Researcher: What is the target, and where is its site?

Modeller: It is a hemerythrin-like domain-containing protein from Pseudomonadota, and the site lies across its helices. Every structure here is a prediction, and every effect on binding is a computational judgement of the modelled interface.

Researcher: The target sequence is: MLAACHERVERMLALQAKLQQYLLDKGCDEPARQAARDVMRYFDLAAPLHHQDEELHVFPPLLAGPDAALRELAGRLAQDHRQMEVAWIEARRTLQAIADSLDSGWTPLTPEQTAALDEFAALYRRHLDDENNSAYPAAQATLLPEAVQAMSEDMMQRRGVAPKTQEPQAGAVLKAKYAP

The starting antibody Fv is: VH: EVQLQESGPSLVKPSQTLSLTCSVTGDSLSLAYLSWIRKFPGNKLEYMGYIQYPGITLYHPSLKSRISITRDTSKNQHYLQLSSVTTEDTATYYCANLPIGYWGEGTLVTVSA VL: DIVLTQSPATLSVTPGDSVSLSCRASQSIFNDLHWYQQKSHESPRLLIKYANILDSGIPSRFSGSGSGTDFTLSINSVETEDFGMYFCQQVILPPYTFGGGTKLEIK

The two are predicted to dock like this:
Amino acid sequence: MLAACHERVERMLALQAKLQQYLLDKGCDEPARQAARDVMRYFDLAAPLHHQDEELHVFPPLLAGPDAALRELAGRLAQDHRQMEVAWIEARRTLQAIADSLDSGWTPLTPEQTAALDEFAALYRRHLDDENNSAYPAAQATLLPEAVQAMSEDMMQRRGVAPKTQEPQAGAVLKAKYAP
Amino acid sequence: EVQLQESGPSLVKPSQTLSLTCSVTGDSLSLAYLSWIRKFPGNKLEYMGYIQYPGITLYHPSLKSRISITRDTSKNQHYLQLSSVTTEDTATYYCANLPIGYWGEGTLVTVSA
Amino acid sequence: DIVLTQSPATLSVTPGDSVSLSCRASQSIFNDLHWYQQKSHESPRLLIKYANILDSGIPSRFSGSGSGTDFTLSINSVETEDFGMYFCQQVILPPYTFGGGTKLEIK
């Protein structure tokens, strides 16, 4: 469930990078505007839920555990979430400007706009690497079956999914339900 | 620059619901993540909870049965409701934007019979 | 919940003195700690982010140190505008709890 969320994040970061290249090659048209809206919809909706999952269920056992390196890692990952929220604000401004533009009024992204997108993507990728390679394996090794079940139920409840009758992959459920 | 301003009644009777509004001016995108915090007489601060887009909340466990944080993005307003108040809920209530650390001016709410 | 214990509860000093305020966490919070100042009749103001990073516009006489469970806010040469309440806040795990505060007052 958590790993599938990371795969979707990576696909959406790739879409953002593809959009940046597309704007250089083709300028801003409806495909570009739609890509910007798709990136915004995903990071506005699914990323905050994912961060909350980790703060409620992944980081606490690492911070309470005996391994000093894992405690430090969890602390850095929690701090990353705060930095990623700030970085998203700036990246989102650029994506919104793309989504609101008209074909006849398009001007290339400024260096500041490009940096906002690049910095968000880079921070996110480094964060995901640390989670996939270290935090998730360590948490999985220490969580008891009942804690894993409680985590799964809480994740579904916070997303509005009934626990007993709808245990689809979290990503598929999010995609179906994230429209505001 | 972002500015936060709390508003609502300054006096609430026990058992009623305390309702406050946080109005945001300036750059509203910096407020995707908004918290409510209260300061009791005696200078104790309590983190009550947050709301972030698209309406994802987290509440302090001691308040979970009584608290609701909501928002209206078209008005740049966020709302705190705290039900079944007692005199122990008398405090100055702040909204704050985290992680940026902007705080509203605060509003004193007295719960008294 | 992560408990933050601030000491001393009250610190009486003369302008020009240098002081240190302590914040101790009930478990490791790495460096995920903020320091706030609240003067009389004002809202809290962020002083220090992530244990040791001075916020924009805060005078250099303020500094922060520590990691893990023990944190210190230092004020070199206290000025009259520095009197008031000081709070620490952990920002590692919600709920993002505060310490009980230290009142810095004039002797």

Numbering is sequential along each chain, and residues not marked heavy or light are the target's. What does heavy proline 54 to alanine do?

Modeller: The proline, in CDR-H2, rests against Leu45. Computed binding is unchanged, so the starting design remains the incumbent. Alanine meets Asp44 instead, while heavy Ile56 picks up Leu45, suggesting the ring is dispensable.

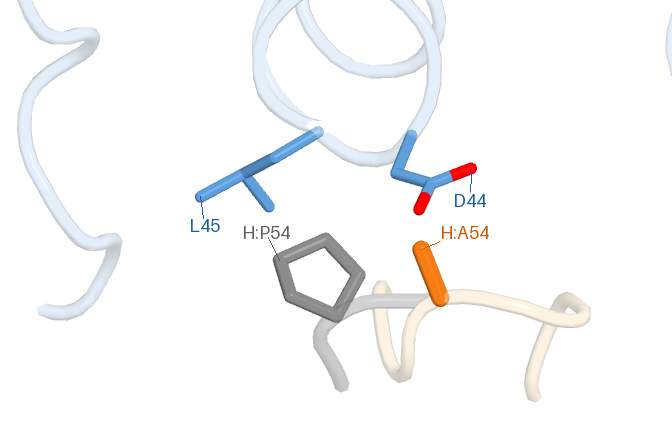
Heavy proline 54 to alanine near Asp44 and Leu45, with the old side chain gray, the new one orange and target residues blue. Dashes in these pictures mark polar contacts in a single prediction; some don't hold up in repeat predictions, and the text doesn't count them.

Researcher: And heavy tyrosine 53 to glutamate?

Modeller: This CDR-H2 tyrosine lies against Asp44. The design ranks lower. Glutamate only grazes Asp44 and Pro48, probably giving up aromatic packing while bringing like charges together.

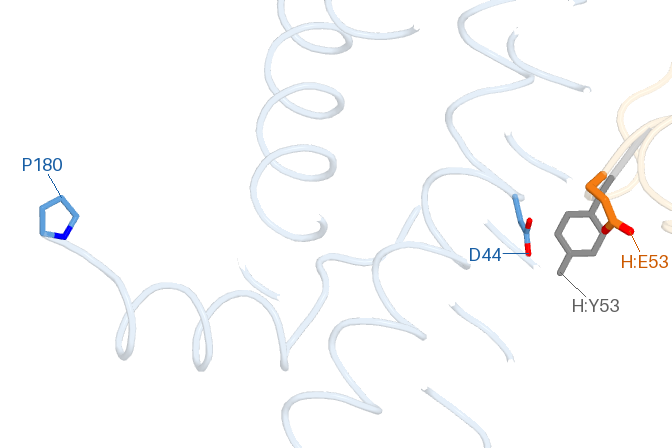
Heavy tyrosine 53 to glutamate, with Asp44 and Pro180.

Researcher: What about light leucine 93 to asparagine?

Modeller: From CDR-L3, the leucine contacts Glu55, Pro60 and Leu63. Predicted affinity decreases sharply, and the antibody cannot be placed reliably. A small polar amide likely suits that largely hydrophobic patch poorly.

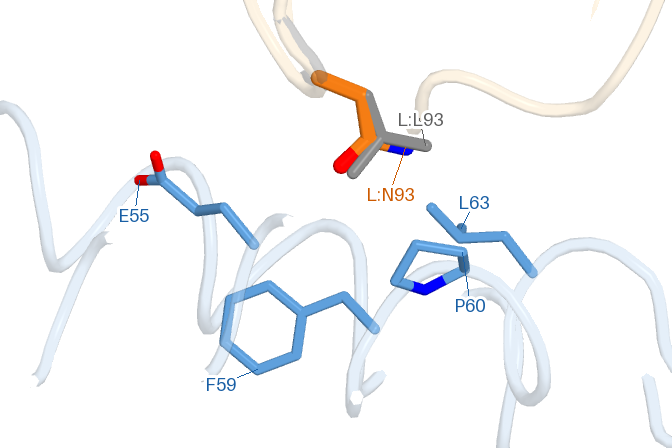
Light leucine 93 to asparagine, overlaid on the earlier pose beside Glu55, Phe59, Pro60 and Leu63.

Researcher: Heavy leucine 29 to isoleucine?

Modeller: This CDR-H1 leucine just brushes Arg92. The ranking holds level, and the incumbent stays. Isoleucine makes no lasting contact, but there seems to be little to lose.

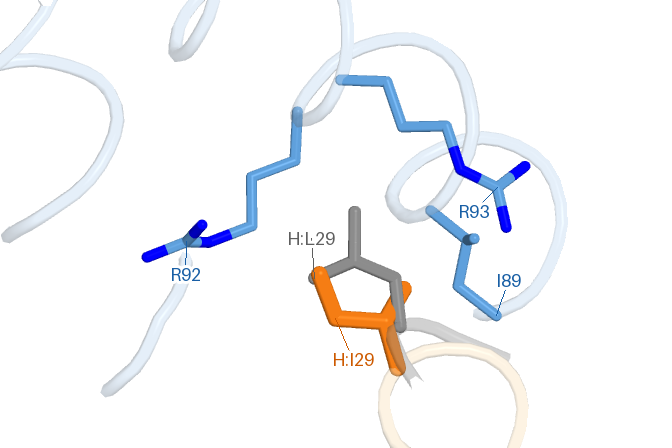
Heavy leucine 29 to isoleucine, with Ile89, Arg92 and Arg93.

Researcher: Suppose we combine heavy tyrosine 53 to phenylalanine, heavy isoleucine 56 to threonine, light aspartate 32 to tyrosine and light isoleucine 92 to tyrosine?

Modeller: In that order, the old residues touch Asp44; Pro48 and Leu49; Gln79, by a hydrogen bond; and Leu63 and Gly75. Computed binding goes down steeply. No trustworthy pose emerges. Two new rings may crowd the helix around Gly75, but no edit can be singled out.

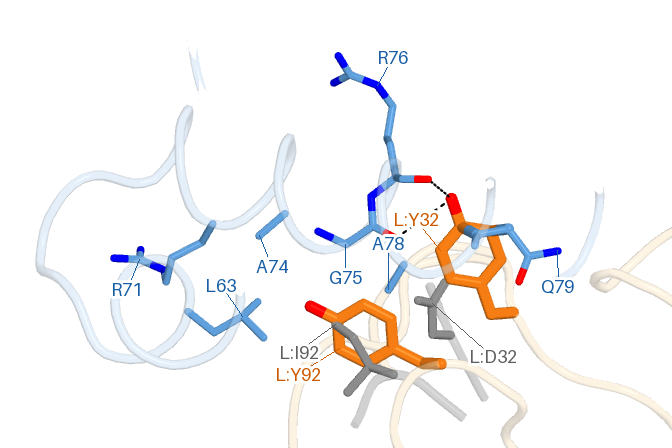
Light isoleucine 92 to tyrosine and light aspartate 32 to tyrosine, with Leu63, Gly75, Ala78 and Gln79.

Researcher: How does light asparagine 31 to aspartate fare?

Modeller: The asparagine, in CDR-L1, hydrogen-bonds to Gln79. The design ranks far lower, and its placement is too uncertain for contacts to explain why. A second negative charge beside light Asp32 may be unfavorable.

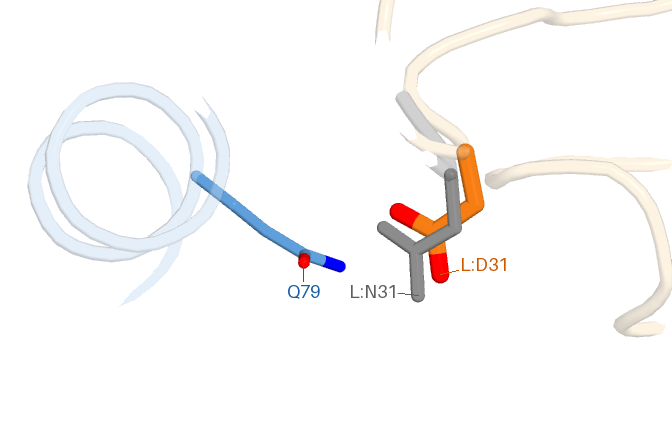
Light asparagine 31 to aspartate, with Gln79.

Researcher: And light aspartate 32 to leucine?

Modeller: That neighboring aspartate also hydrogen-bonds to Gln79. Predicted affinity increases, making this the incumbent. Leucine lies against Ala78 and Gln79, and the light Val91 backbone gains a hydrogen bond to Arg82. Both CDR-L1 hydrogen bonds to Gln79 disappear, so nonpolar cover here appears to be worth more than they are.

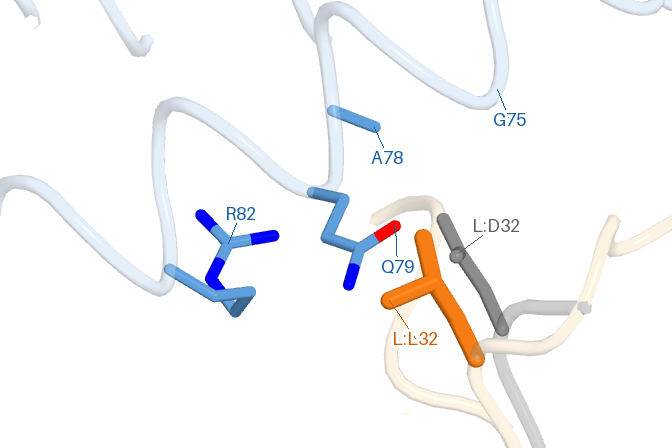
Light aspartate 32 to leucine, with Gly75, Ala78, Gln79 and Arg82.

Researcher: What happens with heavy proline 54 to glycine?

Modeller: In the incumbent, the proline contacts both Asp44 and Leu45. Computed binding goes up, and the glycine is carried forward alongside light Leu32. It only skims those two residues, so packing does not explain the gain. Since alanine made no difference earlier, glycine's particular backbone freedom may help the loop settle.

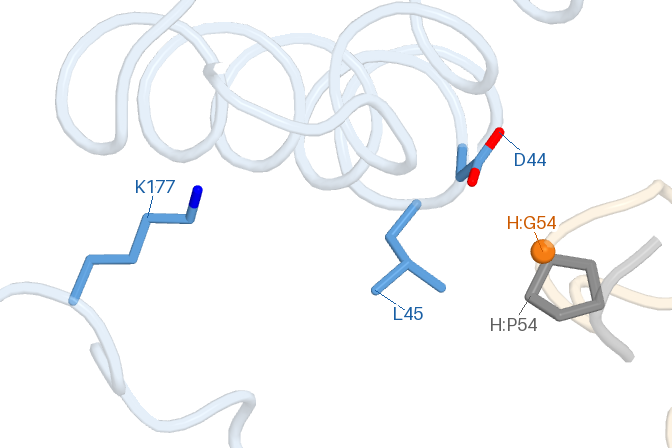
Heavy proline 54 to glycine, with Asp44, Leu45 and Lys177.

Researcher: Heavy glutamine 52 to tyrosine?

Modeller: The CDR-H2 glutamine sits against Pro48. Predicted affinity holds steady, so glutamine stays. Tyrosine makes the same contact, and its extra bulk apparently adds nothing.

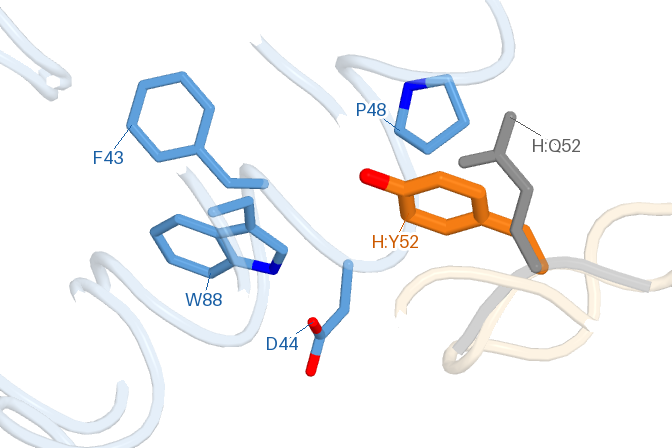
Heavy glutamine 52 to tyrosine, with Phe43, Asp44, Pro48 and Trp88.

Researcher: What about light leucine 93 to glutamate?

Modeller: The leucine still spans Glu55, Pro60 and Leu63. This design ranks below the incumbent. Glutamate keeps only Pro60, although light Tyr96 regains a hydrogen bond to Glu55. As with asparagine, lost hydrophobic contact is the likely cost, perhaps with repulsion from Glu55 here.

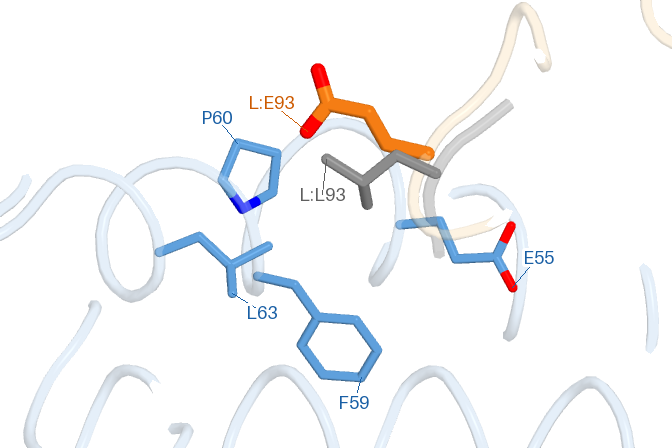
Light leucine 93 to glutamate, with Glu55, Phe59, Pro60 and Leu63.

Researcher: And heavy isoleucine 56 to valine?

Modeller: This CDR-H2 isoleucine covers Leu45, Pro48 and Leu49. Computed binding stays level, and the incumbent stands. Valine reaches all three, so the smaller branched side chain seems sufficient.

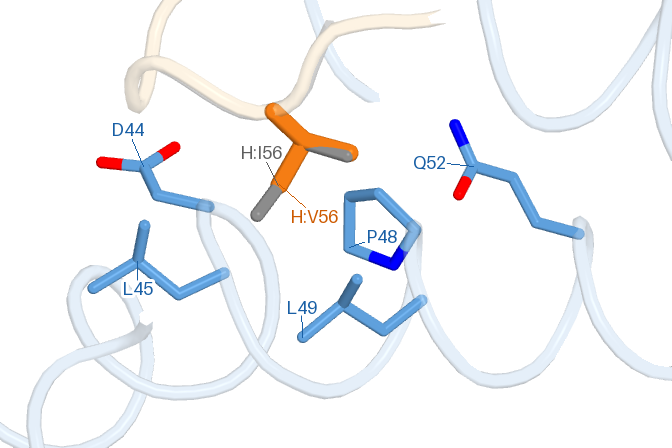
Heavy isoleucine 56 to valine, with Leu45, Pro48 and Leu49.

Researcher: How about light phenylalanine 30 to lysine?

Modeller: The ring, in CDR-L1, lies along Glu72, Gly75 and Arg76. The design ties with the incumbent and is not kept. Lysine retains the first two contacts and forms a salt bridge with Glu72, which may offset losing Arg76.

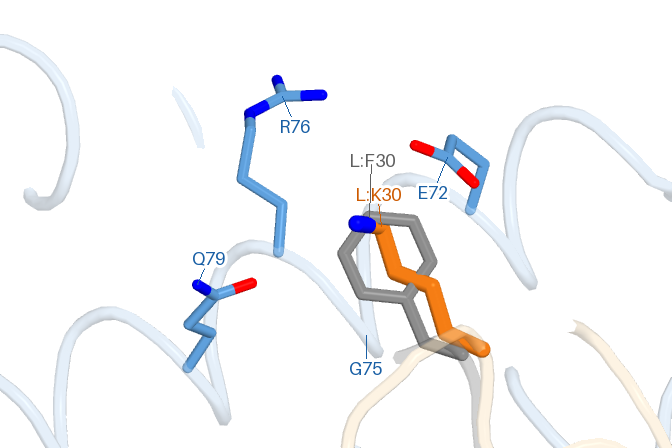
Light phenylalanine 30 to lysine, with Glu72, Gly75, Arg76 and Gln79.

Researcher: Heavy alanine 32 to glycine?

Modeller: The CDR-H1 alanine touches Glu85 and Ile89. Predicted affinity is essentially unchanged, and alanine stays. Glycine merely grazes Ile89, suggesting the methyl group contributes little.

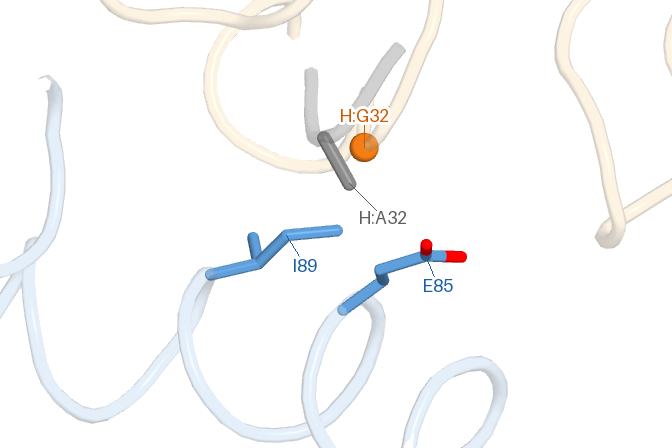
Heavy alanine 32 to glycine, with Glu85 and Ile89.

Researcher: What comes of heavy isoleucine 56 to proline, heavy leucine 58 to aspartate, light phenylalanine 30 to tyrosine and light tyrosine 50 to glutamine together?

Modeller: Heavy Ile56 covers Leu45, Pro48 and Leu49, heavy Leu58 meets Gln52, light Phe30 spans Glu72, Gly75 and Arg76, and light Tyr50 touches Arg82. Computed binding goes down. The new proline and tyrosine preserve the old contacts, and the glutamine hydrogen-bonds to Gln79. However, the aspartate hardly reaches Gln52, light Pro94 leaves Glu55, and light Tyr96 loses its hydrogen bond to Arg82. Those losses may matter, but the edits cannot be separated.

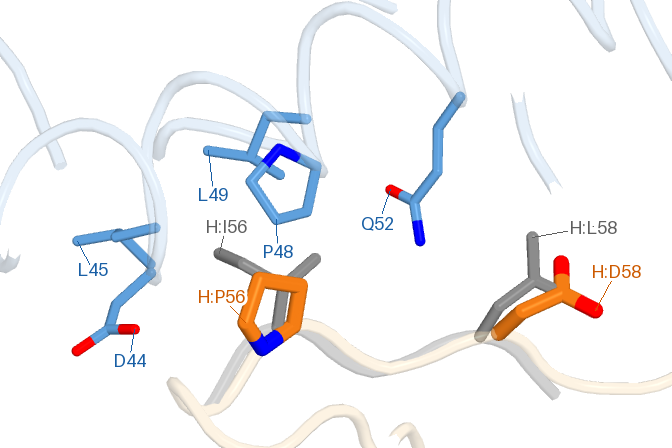
Heavy isoleucine 56 to proline and heavy leucine 58 to aspartate, with Leu45, Pro48, Leu49 and Gln52.

Researcher: And heavy serine 30 to tryptophan, heavy tyrosine 50 to threonine, light valine 91 to tryptophan and light isoleucine 92 to tyrosine?

Modeller: The serine brushes Ile89 and Arg93, and the tyrosine hydrogen-bonds to Gln52. The valine contacts Arg82, partly through a backbone hydrogen bond, and the isoleucine meets Leu63. Predicted affinity decreases greatly. The pose shifts: heavy Trp30 meets Ile89 and light Tyr92 reaches Ala78 and Arg82, but heavy Thr50 lets go of Gln52 and light Trp91 scarcely reaches Arg82. Added bulk and the lost Gln52 bond are both plausible causes, neither isolated.

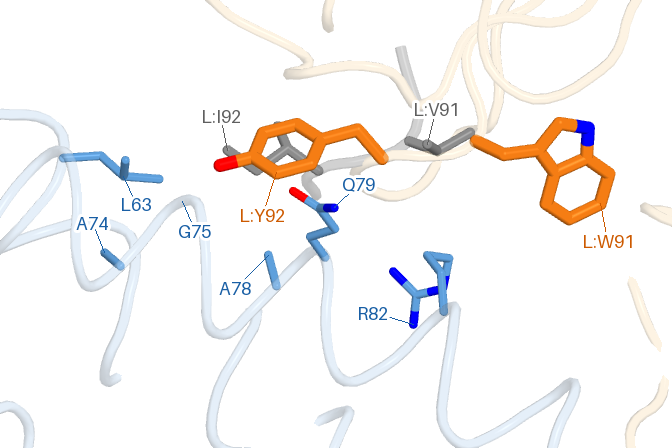
Light isoleucine 92 to tyrosine and light valine 91 to tryptophan, with Leu63, Ala78, Gln79 and Arg82.

Researcher: What about heavy leucine 31 to glycine, heavy isoleucine 56 to valine, light valine 91 to aspartate and light isoleucine 92 to valine?

Modeller: Heavy Leu31 has no consistent target contact. The others sit as before, on the Leu45 patch, Arg82 and Leu63 respectively. The design ranks higher and becomes the incumbent. Heavy Gly31 stays clear of the target, heavy Val56 keeps its patch, and light Val92 makes only glancing contacts. Light Asp91 preserves the Arg82 contacts and may add charge attraction, though no salt bridge is seen. Heavy Val56 alone was neutral, and the gain cannot be assigned to one edit.

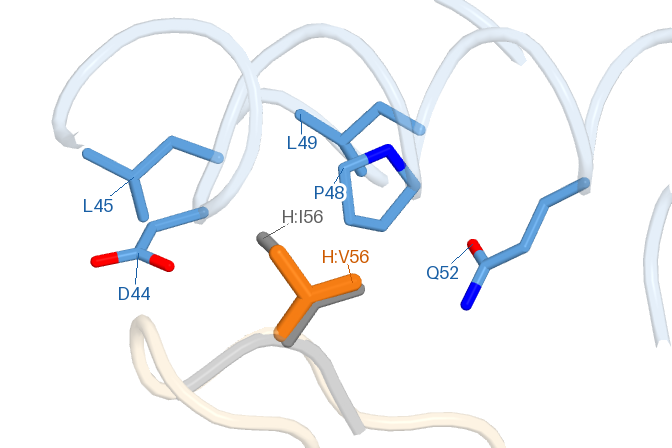
Heavy isoleucine 56 to valine, with Leu45, Pro48, Leu49 and Gln52.

Researcher: Which design is best overall?

Modeller: That last one, which ranks far above the start and has a confidently predicted interface. It carries heavy Gly31, Gly54 and Val56 with light Leu32, Asp91 and Val92. In its model, heavy Gly54 forms a backbone-to-backbone hydrogen bond with Asp44, and heavy Tyr53 lies against Trp88 and Ile89.

Its sequence is: VH: EVQLQESGPSLVKPSQTLSLTCSVTGDSLSGAYLSWIRKFPGNKLEYMGYIQYGGVTLYHPSLKSRISITRDTSKNQHYLQLSSVTTEDTATYYCANLPIGYWGEGTLVTVSA VL: DIVLTQSPATLSVTPGDSVSLSCRASQSIFNLLHWYQQKSHESPRLLIKYANILDSGIPSRFSGSGSGTDFTLSINSVETEDFGMYFCQQDVLPPYTFGGGTKLEIK

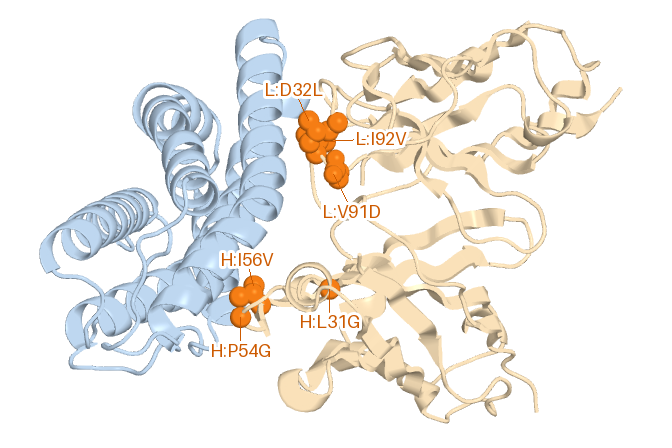
The final complex, with the target pale blue, the binder pale orange and side chains that differ from the start as orange spheres.

Researcher: So what does this target want from a binder?

Modeller: The predictions favor nonpolar cover on its helices: leucine at light 93 for Pro60 and Leu63, leucine at light 32 for Ala78 and Gln79, and valine or isoleucine at heavy 56 for Leu45, Pro48 and Leu49. They favor glycine at heavy 54 and tyrosine over glutamate at heavy 53. The best design also keeps polar links from heavy Tyr50 and the heavy Thr57 backbone to Gln52, from the light Asp91 backbone to Arg82, and from heavy Asp27 to Arg93, though none is tested alone. Heavy 52 and light 30 tolerate quite different side chains.

The predictions argue against polar replacements at light 93 and aspartate at light 31. More tentatively, because they appear only in combinations, they disfavor large aromatics at light 32, 91 and 92.